The target is the EIIB subunit of the glucose PTS transporter, which helps bacteria phosphorylate incoming glucose. The site spans strands, loops and a short helical stretch, and the binder is a nanobody.

Target sequence: MFKFAIIKWNLKTPGREVEDVVISGTVENTTDSKELLEAIIVAVGGKDNIEKVDACFTRLRITLKEPSKIESSTHFTEKLGANGVVNVPSGIQIIYGNKAAVYKTEMRELLEME

Starting binder: EVQLVESGGRLVRTGGSLRLSCAASGYTSDFYIDGWFRQAPGKEREVVAAILSSNGRTWYADSVKGRFTISRDNAKNTVYLQMNSLKPEDTAVYYCARDDLDRYDYELGEPVFYWGQGTQVTVSS

Folding the sequences together gives this model.
């Protein structure tokens, strides 16, 4: 359902992440972060499916009403720049390294959460 | 259980260099992240650097990028933090930690972290 939106927003070559994040020694563009975070929201079943967004160490943690709506783990690692995915009964934990805390803050802003 | 022991913290001058070591013992999976954290007096503990076991990918806090390097010797089960161009604001107790990505508290969905006891780094003006 959201494949065209992700591909359309991704102006880079096919098979690359929405934002090709090289965490070691690379400065990230905040505009590209918004597009990535919107794609993550779609990949977990949309805004209305998200109950809580948090971060711990390297993990962006998303609590979901219906975890069955989550895209495959390979979608996150191949398209959304994740270094790994841990599925838990309450949702998903996505490995983004030191960007996890920034992504939490920016995602909460997009979702108008506290 | 995994046990982590830091070593190498000492007094150094501004502009100096120092290498911290964190030796891990005990069983661990092959899928984990080792990290360095630091805590200055009166401040909260903050992440400094992290390294993923499976492919060696690294992450750094903005305040240390270009100055600090995390690395890992798998044969010695030891993670290192090379600190160059040290500044007085780097003064802190440095802790290593391991996030075992194959473990978490199923009731809360919380990761299970292992922590070292810390090593003091002091950078003088």
């Amino acid at each position: 359902m959201f494949k065209f939106a992700i591909i359309k927003w991704n102006l880079k070559t096919p098979g690359r992440e929405v934002e090709d994040v090289v965490i070691s020694g690379t400065v990230e563009n905040t505009t590209d972060s918004k597009e990535l975070l919107e794609a993550i929201i779609v990949a977990v079943g949309g805004k209305d499916n998200i109950e809580k967004v948090d971060a711990c160490f390297t993990r962006l943690r998303i609590t979901l009403k219906e975890p069955s709506k989550i895209e495959s783990s390979t979608h996150f690692t191949e398209k959304l720049g994740a270094n790994g995915v841990v599925n838990v009964p309450s949702g998903i934990q996505i490995i983004y390294g030191n960007k996890a805390a920034v992504y939490k803050t920016e995602m909460r802003e997009l979702l108008e959460m506290e | 259980e995994v046990q982590l022991v830091e070593s190498g913290g000492r007094l150094v001058r501004t502009g100096g260099s120092l290498r911290l070591s964190c030796a891990a013992s005990g069983y661990t999976s092959d899928f984990y992240i080792d990290g360095w954290f630091r805590q200055a007096p009166g401040k909260e503990r903050e992440v400094v650097a992290a390294i993923l076991s499976s492919n060696g990918r690294t992450w750094y806090a903005d305040s240390v990028k270009g100055r600090f390097t995390i690395s890992r010797d798998n044969a010695k089960n030891t993670v290192y933090l090379q600190m160059n161009s040290l500044k007085p604001e780097d003064t802190a107790v440095y802790y290593c930690a391991r996030d075992d990505l194959d473990r978490y508290d199923y009731e809360l969905g919380e990761p299970v972290f292992y922590w070292g006891q810390g090593t003091q780094v002091t950078v003088s003006s």

All structures and binding outcomes here are computed, not measured. Numbering runs sequentially along each chain rather than by an antibody scheme. Each design is made from, and compared with, the parent sequence, meaning the best so far.

Does G35E give the target a stronger partner than the starting binder?

Result: No, a weaker one is predicted. The binder's Gly35, in CDR1, just grazes target Phe57, and with glutamate there is no reliable pose. A larger, charged group probably fits poorly beside that aromatic ring.

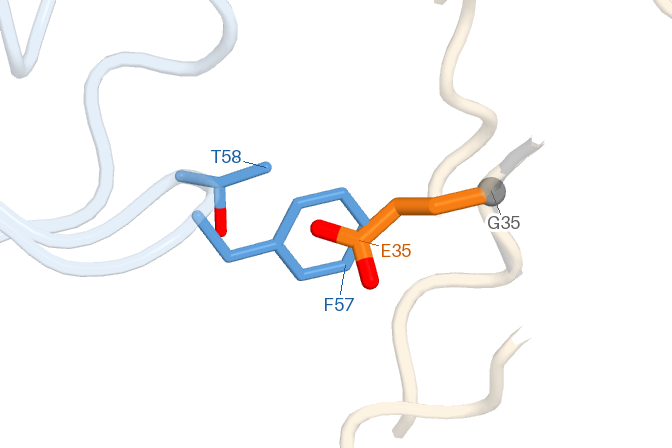
G35E overlaid on the parent pose, with the old residue gray, the new one orange, and target Phe57 and Thr58 blue. Here and below, any dashes link polar atoms that lie close in one sampled model; the discussion ignores those that don't recur across predictions.

How does R103Q look for binding?

Result: Unremarkable, with predicted binding about the same. Arginine and glutamine at this CDR3 position both only brush target Arg59, though the pose shifts. The charge seems dispensable, and the parent sequence stays.

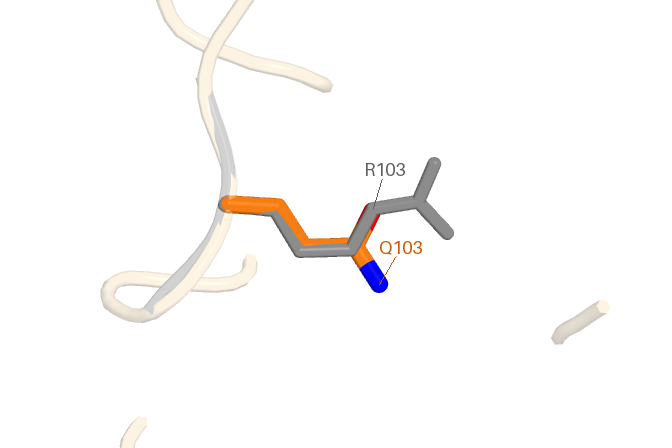
R103Q with the parent overlaid on the new pose, and no target residue near enough to draw.

Does I33L with G109V leave binding unchanged?

Result: No, modelled binding goes down. In the parent, CDR1's Ile33 rests against target Phe57 and Thr58, while CDR3's Gly109 makes a backbone hydrogen bond to target Gln93. The variant cannot be placed with confidence. Either replacement might crowd the interface.

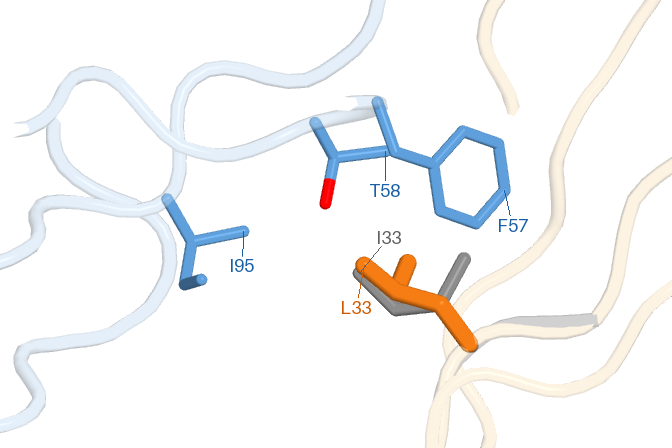
I33L on the parent pose, near target Phe57, Thr58 and Ile95.

Gain, loss or no change from L101E with P111W?

Result: A predicted loss. In CDR3, Leu101 lightly touches target Arg59, Val86 and Ile95, and Pro111 lies against that same arginine. No dependable pose emerges afterward. Charge beside nonpolar residues could be responsible, as could a bulky ring replacing a loop-stiffening proline.

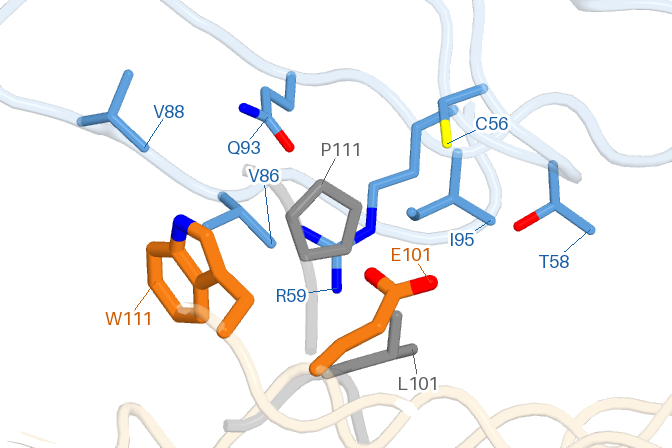
L101E and P111W on the parent pose, near target Arg59, Val86 and Ile95.

Would the binder bind better or worse after W59S?

Result: Worse, by prediction. CDR2's Trp59 covers target Asn83, Gly97 and Asn98. Serine leaves the pose uncertain, probably because it cannot replace that broad, flat surface.

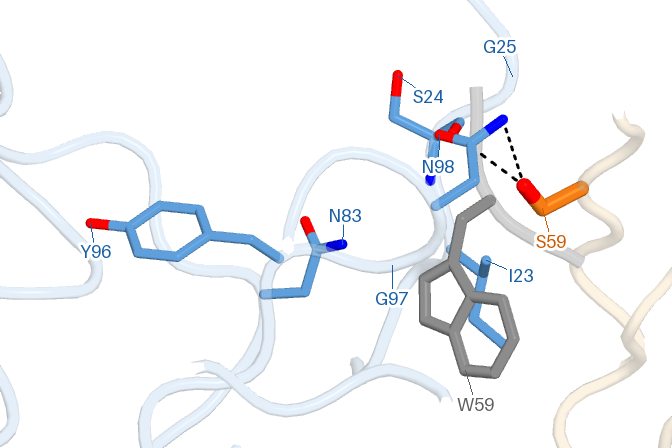
W59S near target Asn83, Gly97 and Asn98.

Does L101Q damage the interface?

Result: Yes, binding is expected to suffer. The binder's Leu101 skims target Arg59, Val86 and Ile95, whereas glutamine yields no convincing complex. Even an uncharged polar group appears unwelcome by this largely hydrophobic patch.

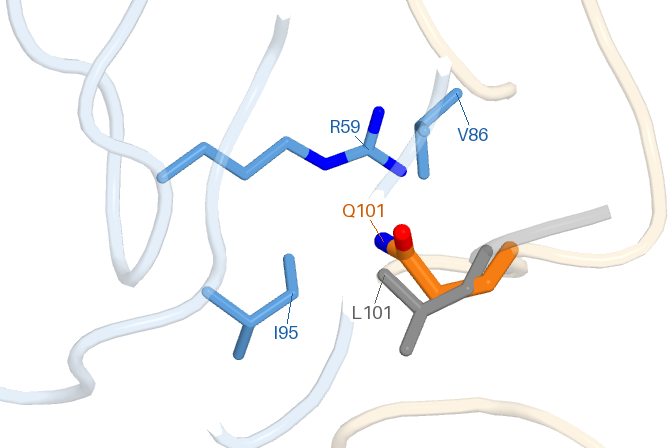
L101Q on the parent pose, near target Arg59, Val86 and Ile95.

Does F31W give the target a stronger partner than the parent sequence?

Result: Yes, a stronger one is predicted. CDR1's Phe31 has no consistent target contact, but tryptophan reaches target Val86, plausibly because its larger ring bridges the gap. As the pose shifts, binder Trp59 gains target Thr58 and binder Phe113 loses target Cys56. F31W is carried forward.

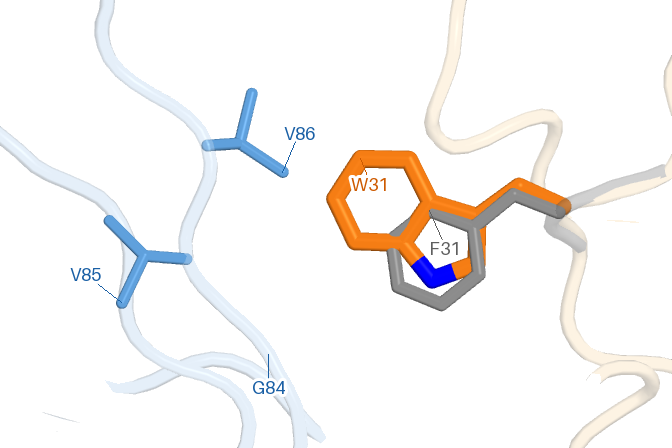
F31W with the parent overlaid on the new pose, near target Gly84, Val85 and Val86.

How does D99T with Y104W look for binding?

Result: Poor; computed binding deteriorates sharply. In CDR3, Asp99 lies against target Phe57 and forms a salt bridge with target Arg59, while Tyr104 meets target Val88 and Pro89. The variant has no trustworthy pose. Losing the charge pair is a plausible cause, but this design cannot separate the replacements.

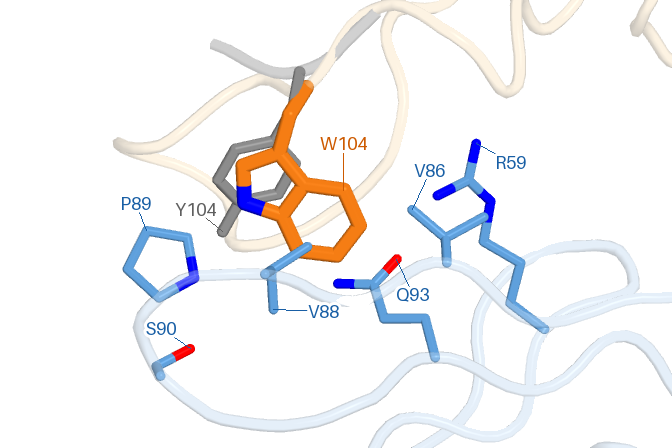
Y104W on the parent pose, near target Val86, Val88 and Pro89.

Does R57K leave binding unchanged?

Result: No, predicted binding goes up. Both arginine and lysine at this CDR2 position lean on target Asn83, so the local contact does not explain the gain. The pose adjusts, with binder Trp59 exchanging target Asn98 for Ile95. R57K joins F31W in the parent sequence.

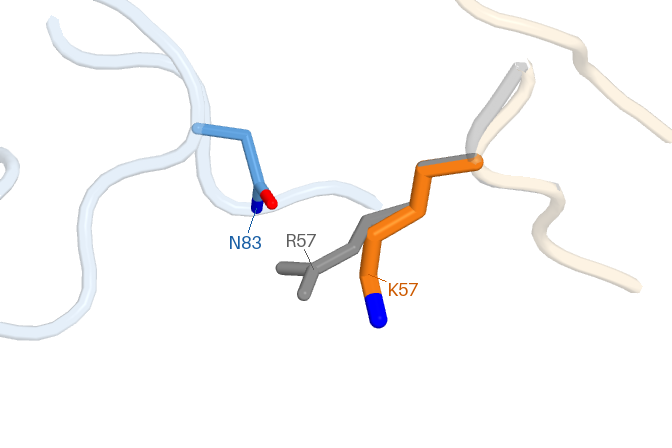
R57K with the parent overlaid on the new pose, beside target Asn83.

Gain, loss or no change from D99T alone?

Result: A large predicted loss. Binder Asp99 touches target Phe57 and pairs with target Arg59, and with threonine no reliable pose remains. Threonine is similar in size but neutral and branched, which suggests that the salt bridge matters greatly.

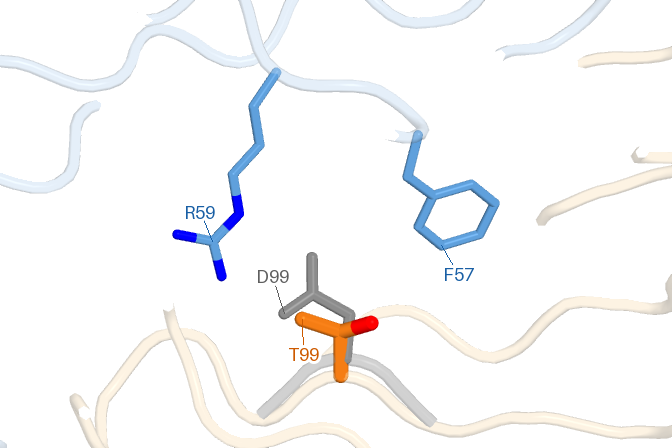
D99T on the parent pose, near target Phe57 and Arg59.

Would the binder bind better or worse after W59S with Y114E?

Result: Far worse, by prediction. Binder Trp59 now spans target Ile23, Thr58, Asn83, Ile95 and Gly97, whereas CDR3's Tyr114 scarcely reaches target Asn10. The variant's placement is uncertain. Tryptophan has more packing to lose, though either replacement could contribute.

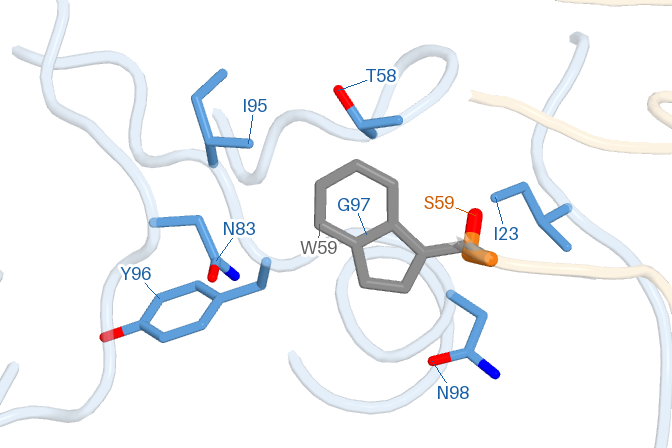
W59S on the parent pose, near target Ile23, Thr58, Asn83 and Ile95.

Does W59S alone damage the current parent's interface?

Result: Yes, modelled binding suffers badly. Serine removes the ring lying across target Ile23, Thr58, Asn83, Ile95 and Gly97, and again the pose is unresolved. A large loss therefore does not require Y114E.

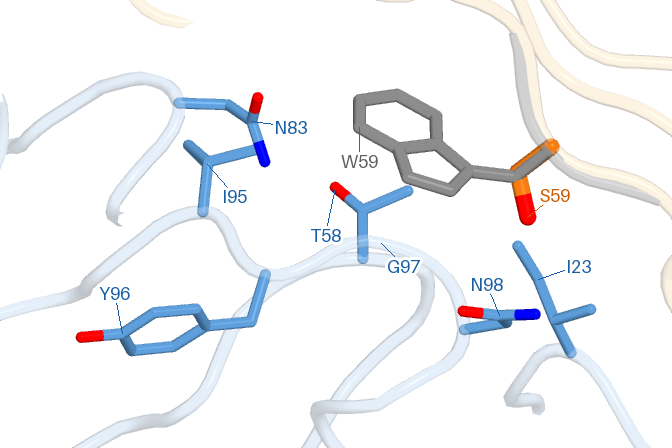
W59S on the parent pose, near target Thr58, Asn83, Ile95 and Gly97.

Does D100F with Y106F give the target a stronger partner?

Result: No, a weaker one is predicted. In CDR3, position 100 grazes target Arg59 and position 106 rests on target Pro89, both before and after. The binder adopts a different pose, and these preserved contacts do not explain the decline.

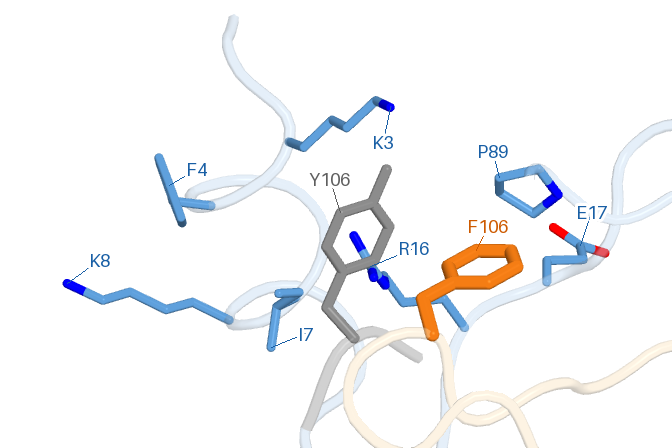
Y106F near target Phe4, Ile7 and Pro89.

How does I33V with Y104I look for binding?

Result: Promising, as computed binding improves. In CDR1, the shorter Val33 keeps target Phe57 but gives up Thr58 and Ile95. In CDR3, Ile104 keeps target Val88 and trades Pro89 for Val86. The pose shifts: binder Lys57 leaves target Asn83, and binder Trp59 swaps target Ile95 for Asn98. A branched aliphatic side chain may suit the target's valines, but neither replacement is tested alone. Both are carried forward.

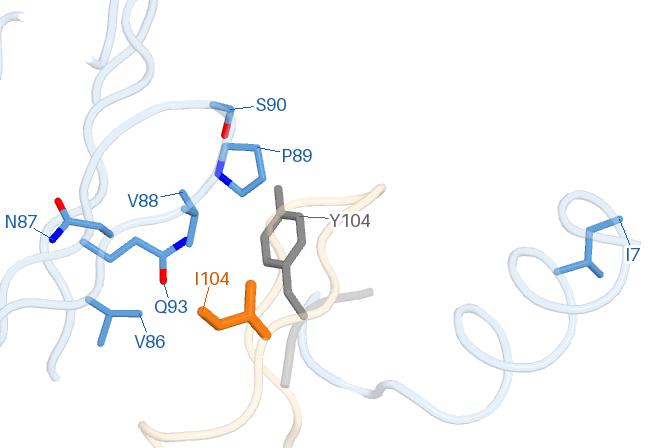
Y104I near target Val86, Val88 and Pro89.

Does F113M leave binding unchanged?

Result: No, predicted binding drops steeply. CDR3's Phe113 nestles against target Val18, Cys56 and Phe57, while methionine retains only Phe57. In the shifted pose, framework Phe37 loses target Val21, and framework Val47 loses target Val21 and Val22. A flexible hydrophobic chain apparently cannot stand in for the rigid ring.

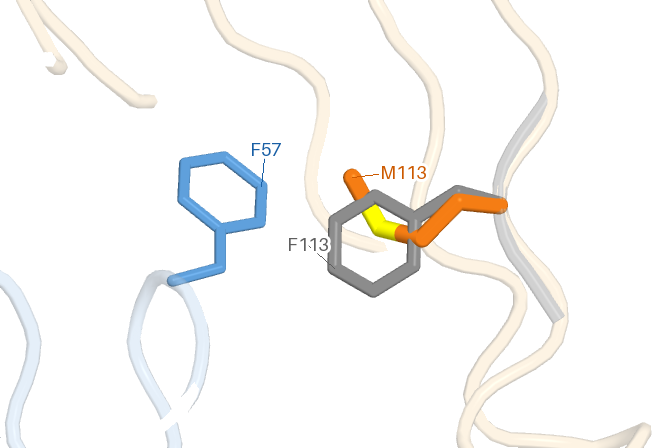
F113M with the parent overlaid on the new pose, beside target Phe57.

Gain, loss or no change from I104F with F113L?

Result: A predicted loss. Binder Phe104 keeps target Val88 but exchanges Val86 for Pro89. Binder Leu113 holds target Phe57 but loses Val18 and Cys56. The pose moves, bringing binder Lys57 against target Asn83 and adding backbone hydrogen bonds from binder Tyr60 and Asp100 to target Asn98 and Arg59, respectively. Meanwhile, binder Val47 leaves target Val22, binder Trp59 leaves target Ile23, and binder Asp62 loses its backbone hydrogen bond with target Ser24. The missing ring at 113 may again matter, although I104F could contribute.

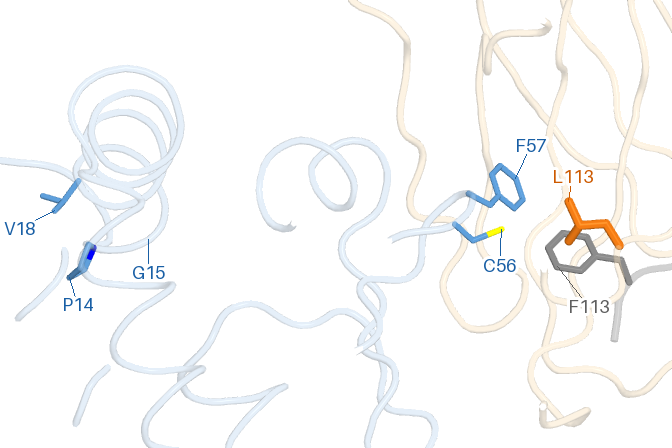
F113L near target Val18, Cys56 and Phe57.

The best design overall carries F31W, I33V, R57K and Y104I. Its predicted binding is far better than the starting binder's, with moderate confidence in the modelled interface.

Final binder: EVQLVESGGRLVRTGGSLRLSCAASGYTSDWYVDGWFRQAPGKEREVVAAILSSNGKTWYADSVKGRFTISRDNAKNTVYLQMNSLKPEDTAVYYCARDDLDRIDYELGEPVFYWGQGTQVTVSS

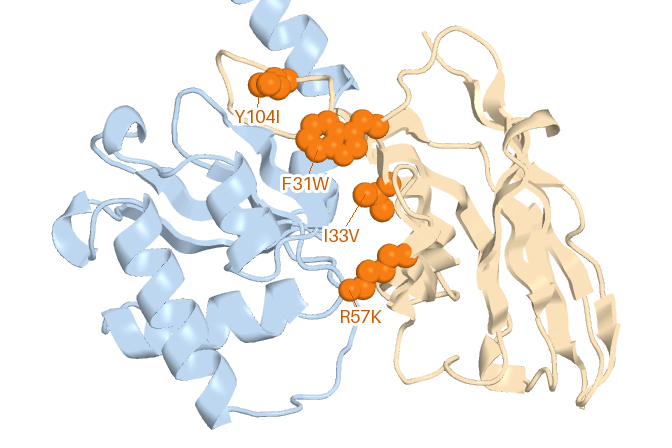
The final complex, with the target pale blue, the binder pale orange and side chains that differ from the start as orange spheres.

The predictions favor a binder that surrounds target Phe57 with nonpolar side chains, here Val33, Phe37, Val47, Ala50 and Phe113, and meets the nearby arginines with acids. Binder Asp99 pairs with target Arg59, and binder Glu110, never varied, with target Arg61. The clearest preferences in the binder are a negative charge at 99, a broad tryptophan at 59 and an aromatic ring at 113.

Around target Val86, the predictions favor hydrophobic cover from binder Trp31, Leu101 and Ile104, the last supported only together with Val33. Lysine is preferred to arginine at binder position 57, while 103 tolerates glutamine. They disfavor glutamate at 35, polar groups at 101, serine at 59, threonine at 99 and nonaromatic replacements at 113.